# Nanobody variants against LSm6

The target is the eukaryotic U6 snRNA-associated Sm-like protein LSm6.

Target sequence: MSRKEPLSQFIQQIHGRPVVVKLNSGVDYRGVLACLDGYMNIALEQTEEYVNGQLKEKYGDAFLRGNNVLYISSQKRRYN

Starting nanobody (VHH), numbered sequentially along the chain: DVQLVESGGGLVQPGGSLRLSCAASGFTFSSSDMGWFRQAPGKEREFIGAITAGDSKPFYAISEKGRFTISRDNSKNTLYLQMNSLRPEDTAVYYCAKGINSSVITAGIFVYWGQGTLVTVSS

Predicted structure:
């Protein structure tokens, strides 16, 4: 193999950190990353659902299907 | 009618293992996200984890990482929870649950529940 997959390195760096997950539908989920596998299946804690930049609902644990995930990115500590 | 029947609970010593089963009927099992919950006496129901329809990918609440394994056998319409390294704080009634269709699997999508099976971990 010519190089390691970028996703697996990214997963190791962001485990346990705040992330934003954008789904193919355009909806964002923000939460603490609990688990991410090689198929982009994602478990979040303290999850918030955002639509068009506005908070719509808060969840505890949320699990996102990899098929629906457009991308995952880190987020900085929430501004309070 | 959705029916979920858990089994395999019992008394086990700390450090022991137990495998729970959930027999499902009345719906297309292979097309449903399935979950495990537990409820200790005096506490709210706690999400343990779920397993997706289709590709059967399990997910776990952070507190259960590494000790519990969720699997499914779609040919037998059966959901499983393998619990290892059990601790007294794992004592609870364990529930199998079926989700509704959703792009996000949360505790809130699980609206069909079994009767539960009691797991007691004590020396």
């Amino acid at each position: 193999m010519s190089r390691k997959e970028p996703l697996s390195q990214f997963i190791q760096q962001i485990h346990g950190r705040p992330v934003v997950v954008k789904l193919n539908s355009g909806v964002d989920y923000r939460g603490v990353l609990a688990c991410l596998d090689g198929y982009m299946n994602i478990a979040l804690e303290q999850t918030e659902e955002y639509v068009n930049g506005q908070l719509k609902e808060k969840y505890g644990d949320a699990f996102l299907r990899g098929n629906n995930v457009l991308y995952i990115s880190s987020q900085k500590r929430r501004y309070n | 009618d959705v029916q979920l029947v858990e089994s395999g609970g019992g008394l086990v010593q700390p450090g022991g293992s137990l495998r729970l089963s959930c027999a499902a009927s009345g719906f297309t099992f292979s097309s449903s996200d399935m979950g495990w919950f537990r409820q200790a006496p005096g506490k709210e129901r706690e999400f343990i984890g779920a397993i997706t329809a289709g590709d059967s990918k399990p997910f776990y609440a952070i507190s259960e990482k590494g000790r519990f394994t969720i699997s499914r056998d779609n040919s037998k319409n059966t959901l499983y929870l393998q619990m290892n390294s059990l601790r007294p704080e794992d004592t609870a009634v364990y529930y199998c649950a079926k989700g509704i269709n959703s792009s996000v699997i949360t505790a809130g999508i699980f609206v069909y529940w079994g009767q539960g099976t009691l797991v007691t971990v004590s020396s």

All structures and binding outcomes described here are computed, not measured.

## The CDR2 and CDR3 loops

Round 1 makes K57I and S102W in the starting nanobody, the first parent. In CDR2, K57 rests against target Y39, while in CDR3 the backbone of S102 hydrogen-bonds to target R65. With both mutations in place, the target is predicted to be engaged far worse than by the parent. No reliable binding pose emerges. The bulky tryptophan may be hard to fit, but either mutation could be responsible, and neither is kept.

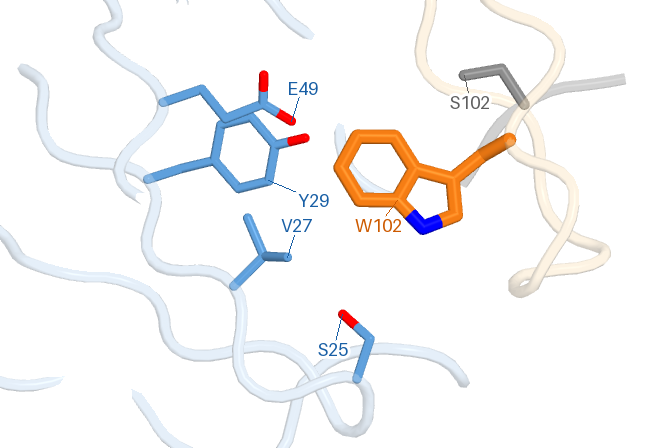
S102W near target S25, V27, Y29 and E49, with the old side chain in gray, the new one in orange and target residues in blue. The close-ups each come from a single predicted structure, whose polar contacts are dashed; the discussion ignores those that don't recur across predictions.

Round 2 combines A53G in CDR2 with G108K in CDR3. A53 only grazes target R65, and G108 has no steady partner. Relative to the parent, the pair seems to favor complex formation in the model. G53 still just grazes target R65, but K108 forms a salt bridge with target E57, hydrogen-bonds to the backbone of target K58 and lies against target Y59. Elsewhere, binder I62 gains a backbone hydrogen bond to target D61, and S102 loses its bond to target R65. Lysine's reach and positive charge are the likelier explanation, though G108K is not tested alone. Both mutations carry forward.

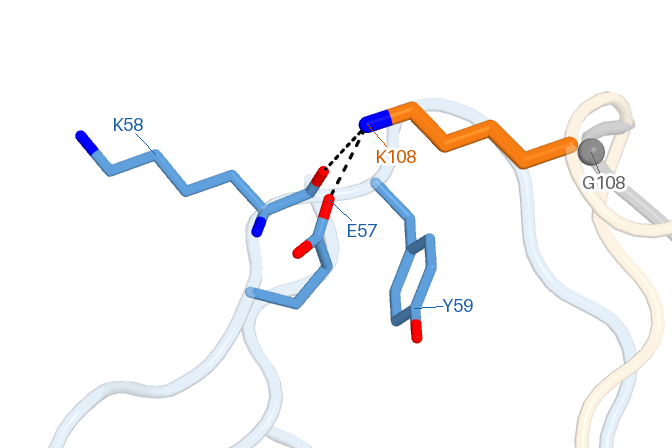
G108K with target E57, K58 and Y59.

Round 3 tries D55R in CDR2 and T106I in CDR3. D55 brushes target R65, and T106 sits against target Y59 and A62. If you make these mutations, predicted binding drops sharply. R55 now leans on target Y39, and I106 keeps threonine's partners, so the contacts show no obvious defect. Repulsion between binder R55 and target R65 is one possibility, and crowding around I106 another. The parent stays.

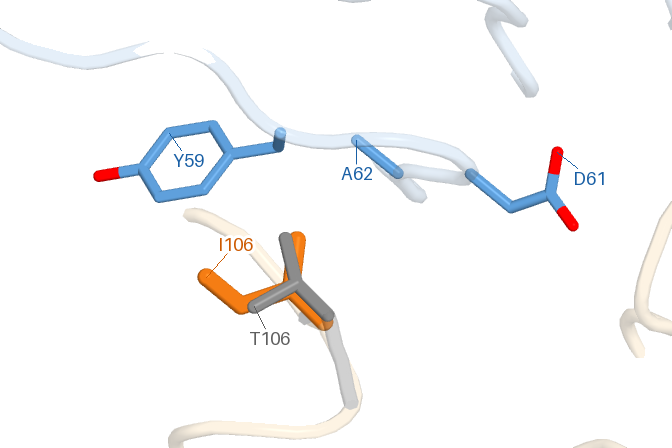
T106I with target Y59, D61 and A62.

Round 4 makes T52F and K57V in CDR2. T52 packs against target F63, while K57 now lightly touches target D37, Y39, N41 and F63. The computed binding call is a loss. F52 spreads across target N41, F63 and R65, and V57 only skims target D37. Framework residues F47 and I62 also pick up target F63 and A34, respectively. Added contact need not mean better fit: the ring may crowd its neighbors, or valine may be too short. Both mutations are dropped.

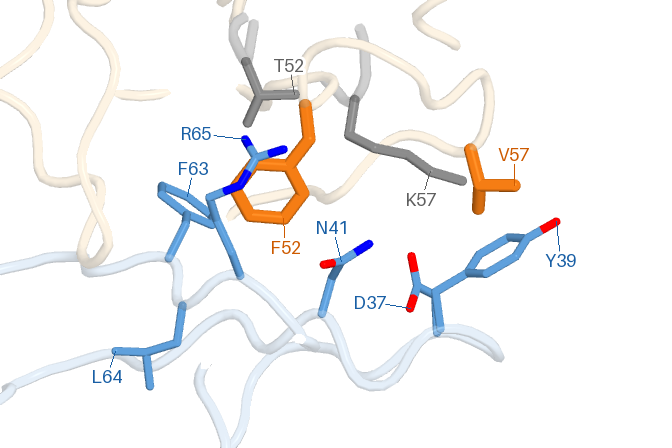
T52F and K57V with target D37, Y39, N41, F63, L64 and R65.

## Around target S25 and R65

Round 5 makes S103Q alone. This CDR3 serine has only glancing contact with target L23, Y29, F63, L64, R65 and N68. The variant is expected to bind more strongly than the parent. Q103 packs against target L23 and hydrogen-bonds to target S25, and the backbone of binder G53 gains a hydrogen bond to target R65. Glutamine probably spans a gap that serine cannot, offering methylene groups for packing and an amide for bonding. This variant becomes the parent.

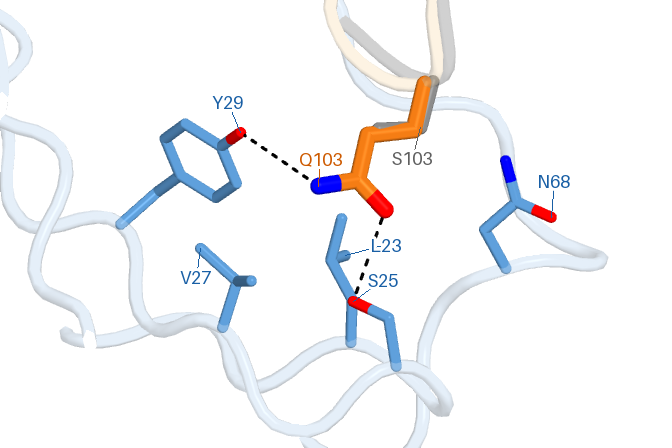
S103Q with target L23, S25, V27, Y29 and N68.

Round 6 pairs D33Q with Q103T. In CDR1, D33 forms a salt bridge with target R65, while Q103 reaches target L23 and S25. With these in place, modelled engagement is worse than the parent's. Q33 has no steady contact, and T103 falls back to the glancing contacts that serine made. Binder D55 now pairs with target R65, but apparently cannot offset the lost charge, the shorter reach or both. The parent is retained.

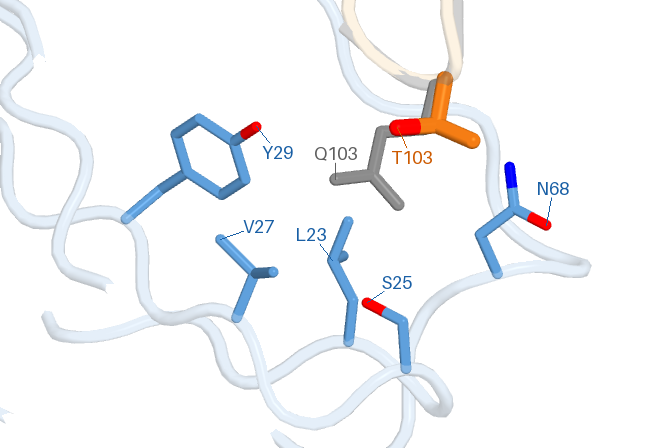
Q103T with target L23, S25, V27, Y29 and N68.

Round 7 makes S102Y and Q103H. S102 brushes target R65, and Q103 holds target L23 and S25. The pair is predicted to strongly disfavor complex formation relative to the parent. Y102 merely skims target E49, Y59 and R65, H103 trades glutamine's contacts for a hydrogen bond to target Y29, and binder G53 loses its bond to target R65. Rigid rings may suit this stretch of loop poorly, and neither is kept.

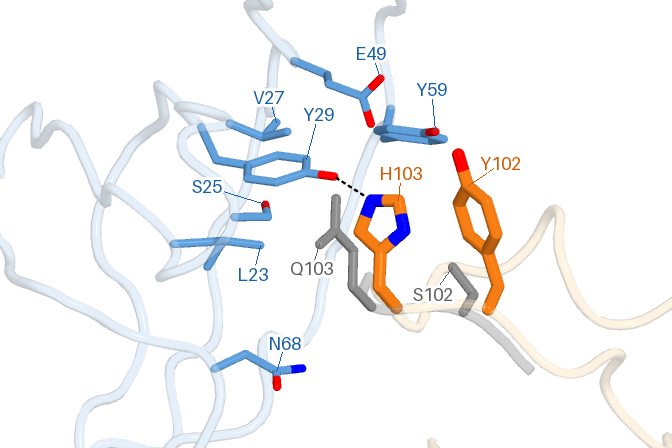
Q103H and S102Y with target L23, S25, V27, Y29, E49, Y59 and N68.

## Along the target strand at F63

Round 8 combines S102D with V104L. S102 lies at the edge of target R65, and V104 nestles among target Y29, Y59 and L64. Make these mutations and computed binding goes far down, with no trustworthy pose to inspect. Aspartate might be repelled by nearby target E49, or leucine's branching might not fit where valine does. The parent stands.

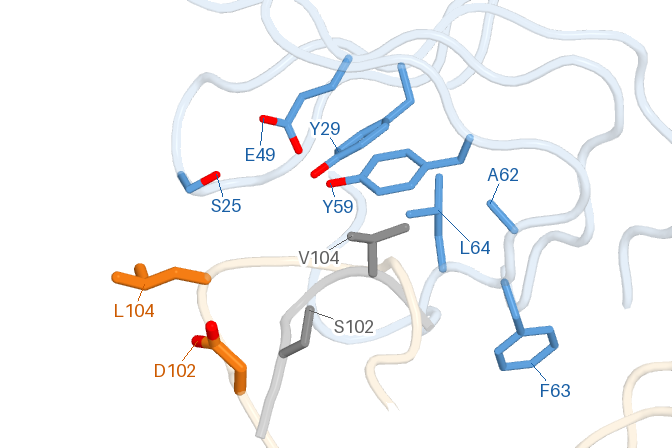
V104L and S102D laid onto the parent's pose, with target S25, Y29, E49, Y59, A62, F63 and L64.

Round 9 tests I105R in CDR3. I105 packs against target F63 and shares a backbone-to-backbone hydrogen bond with it. The predicted call is a large loss. The variant has no dependable pose and is set aside. Arginine could in principle make the same backbone bond, so the likely trouble is a long, charged side chain where a compact hydrophobic one sat.

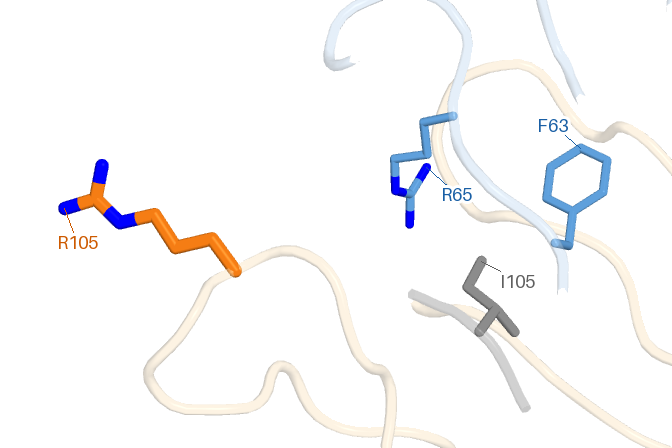
I105R laid onto the parent's pose, with target F63 and R65.

Round 10 makes D33Y and F59W. D33 pairs with target R65, and binder F59, in CDR2, rests on target F63. The variant is expected to bind more weakly than the parent. W59 covers target D61, A62 and F63, but Y33 hardly reaches target R65, which pairs with binder D55 instead. The broader ring plausibly fails to repay the missing D33 salt bridge, though it could carry a cost of its own. Neither mutation is kept.

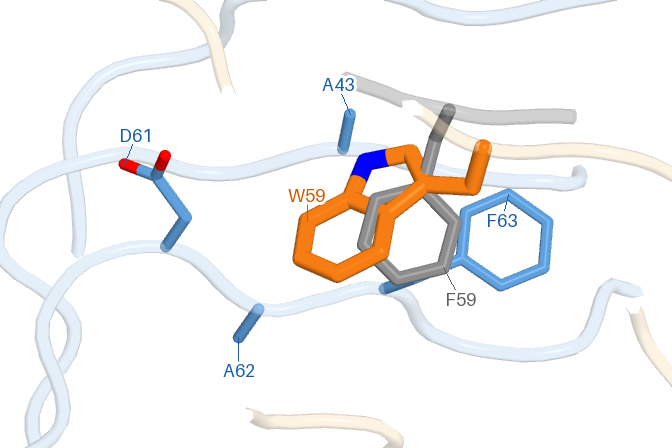
F59W with target A43, D61, A62 and F63.

Round 11 makes V104M, replacing the valine that meets target Y29, Y59 and L64. With methionine in place, predicted engagement is far worse than the parent's. M104 keeps those partners and adds target A62, while binder K57 settles against target Y39 and binder I62 loses its packing with target D61. These small shifts do not explain so large a drop. Perhaps the site prefers a stiff, beta-branched side chain to a long, flexible one. Valine stays.

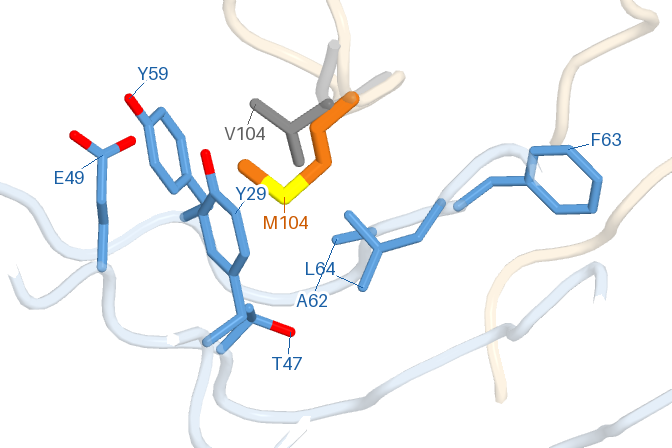
V104M with target Y29, T47, E49, Y59, A62, F63 and L64.

## The CDR3 flank

Round 12 tries A107L, at an alanine with no consistent target contact. In the model, this mutation strongly disfavors complex formation relative to the parent. No reliable pose is found, so contacts offer no explanation. A small residue here may help CDR3 hold its shape, and alanine is retained.

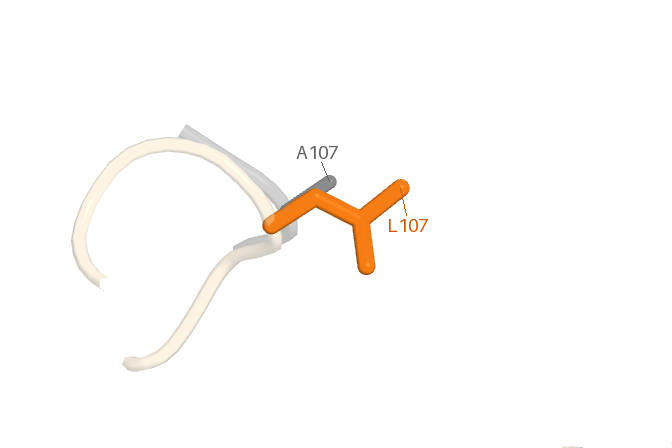
A107L, with no target residue close enough to be drawn.

Round 13 makes A107R at the same noncontacting position. If you make this mutation, predicted binding goes down against the parent, though less than with leucine. R107 just brushes target Y59, while binder V104 loses its packing there and binder G53 loses its bond to target R65. Both substitutions fit the idea that extra bulk at this position disturbs the loop. The parent is unchanged.

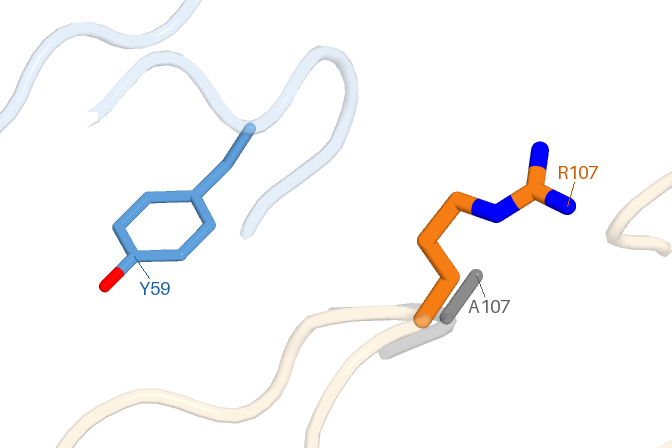
A107R with target Y59.

## Where the loops meet target F63 and Y59

Round 14 combines K57N and F59Q. In the current parent, K57 forms a salt bridge with target D37, and F59 lies against target F63. The computed call is a loss. N57 only grazes target N41 and F63, while Q59 still packs against target F63. Giving up the salt bridge, or putting a polar amide against an aromatic ring, could account for it. Both mutations are dropped.

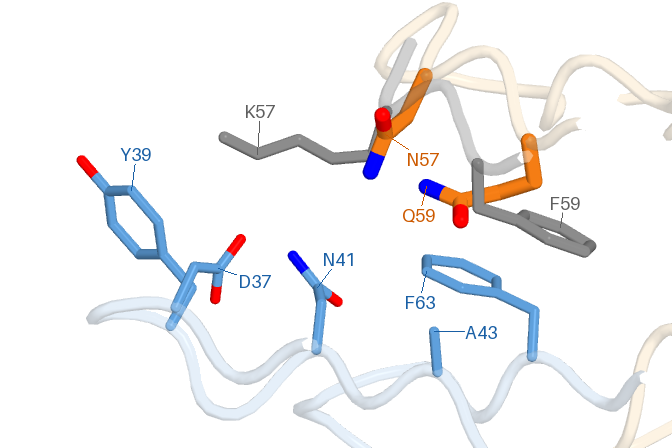
K57N and F59Q with target D37, Y39, N41, A43 and F63.

Round 15 makes D33I and F59L, changing the aspartate paired with target R65 and the ring resting on target F63. The variant is expected to bind far more weakly than the parent. L59 still meets target F63, but I33 finds no steady partner. Binder T52, G53 and V104 lose contacts with target F63, R65 and Y59, respectively, despite new packing by binder F47, I62 and Q103. Leaving target R65 without a compensating charge probably contributes. The parent stays.

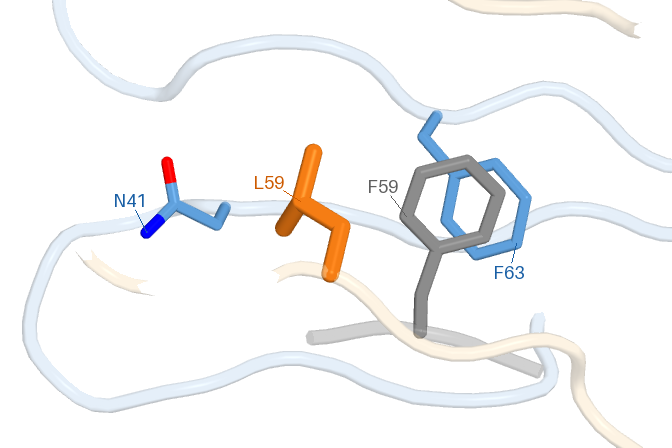
F59L with target N41 and F63.

Round 16 pairs D33W with T106F. D33 holds the salt bridge to target R65, and T106 fits against target Y59 and A62. With both in place, the target is predicted to be engaged far worse than by the parent, and no convincing pose remains. Lost charge pairing and crowding by large rings are both plausible causes. Neither mutation carries forward.

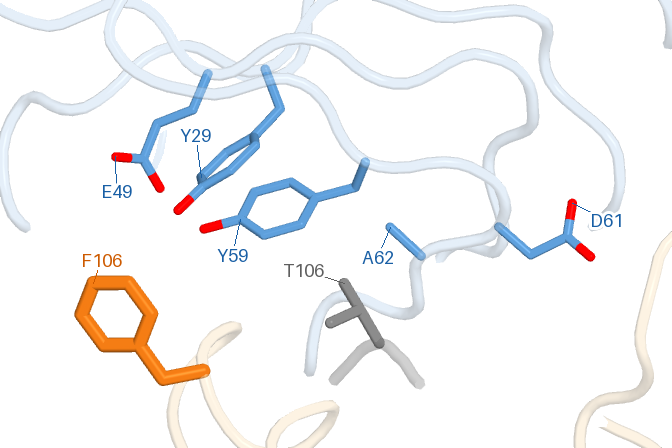
T106F laid onto the parent's pose, with target Y29, E49, Y59, D61 and A62.

Round 17 makes K57L and V104I. K57 pairs with target D37, and V104 sits among target Y29, Y59 and L64. Relative to the parent, the pair is predicted to favor complex formation. L57 exchanges the salt bridge for packing against target N41 and F63, while I104 keeps valine's partners and adds target A62. Methionine also reaches that alanine, so the contact alone is not enough. Isoleucine may fill the space while preserving beta branching, but the gain cannot be assigned to either mutation. Both enter the parent.

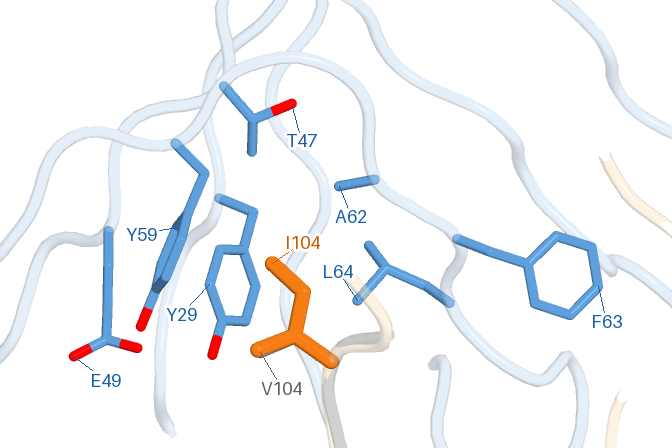
V104I with target Y29, T47, E49, Y59, A62, F63 and L64.

Round 18 tests F59L alone, again replacing the ring that lies on target F63. Make this change and modelled binding goes down. L59 retains that contact, but binder T52 loses its own packing with target F63, and binder Q103 loses a hydrogen bond that it makes to target Y29 in this parent. A flat aromatic ring seems to support the interface better than leucine does, so F59 stays.

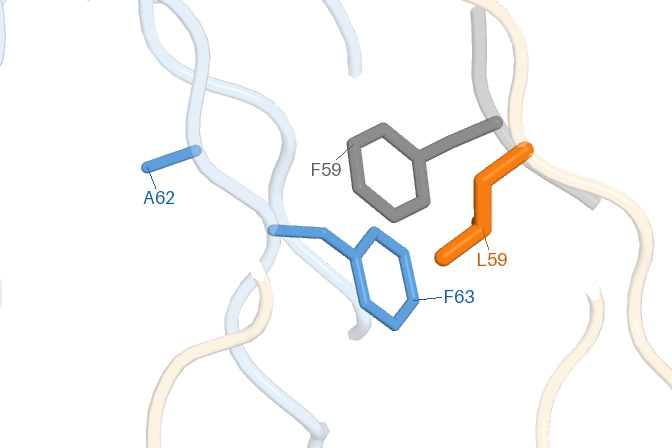
F59L with target A62 and F63.

Round 19 makes T106P, at the threonine lying against target Y59 and A62. The predicted call is a large loss, with no credible pose. Proline restricts the backbone and removes its amide hydrogen, which may distort the neighboring bond between binder I105 and target F63. The mutation is not kept.

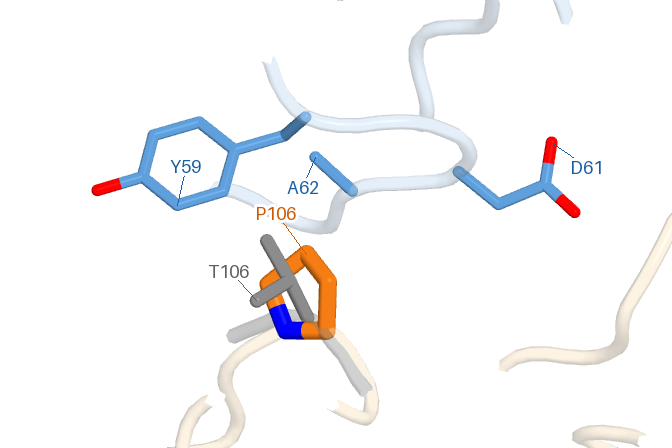
T106P laid onto the parent's pose, with target Y59, D61 and A62.

## The whole interface

The best design is the round 17 variant, carrying A53G, K57L, S103Q, V104I and G108K. It is predicted to bind far better than the starting nanobody, with moderate confidence in the modelled interface.

Final sequence: DVQLVESGGGLVQPGGSLRLSCAASGFTFSSSDMGWFRQAPGKEREFIGAITGGDSLPFYAISEKGRFTISRDNSKNTLYLQMNSLRPEDTAVYYCAKGINSQIITAKIFVYWGQGTLVTVSS

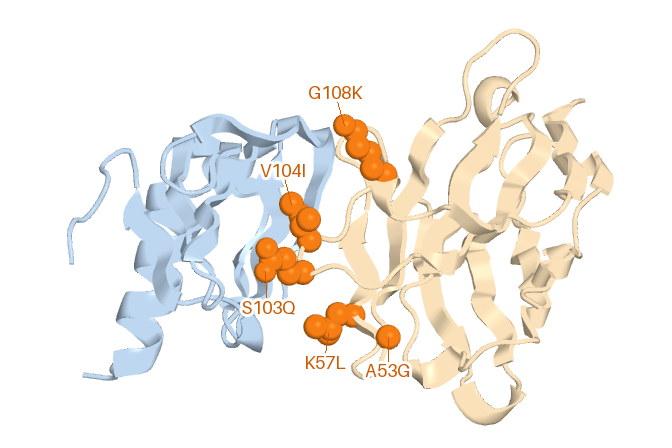
The final complex, with the target in pale blue, the binder in pale orange and side chains that differ from the start as orange spheres.

The predictions favor a CDR3 that lies along the target strand at F63, with binder I105 supplying a backbone hydrogen bond and hydrophobic packing. Beside it, they favor beta-branched isoleucine or valine at 104, among target Y29, Y59 and L64, and a compact threonine at 106. Longer polar side chains suit the ends of this stretch: glutamine at 103 reaches target L23, S25 and Y29, and lysine at 108 pairs with target E57.

Outside CDR3, they favor aspartates at binder 33 and 55 facing target R65, supported by the backbone of G53. Around target F63, the preferred combination is threonine at 52, leucine at 57 and phenylalanine at 59.

The clearest things to avoid, each tested alone, are methionine at binder 104, arginine at 105, proline at 106, bulky residues at 107 and leucine at 59. Removing either aspartate, or enlarging 52, 102 or 106, also accompanies weaker predicted binding, although that evidence comes only from paired mutations.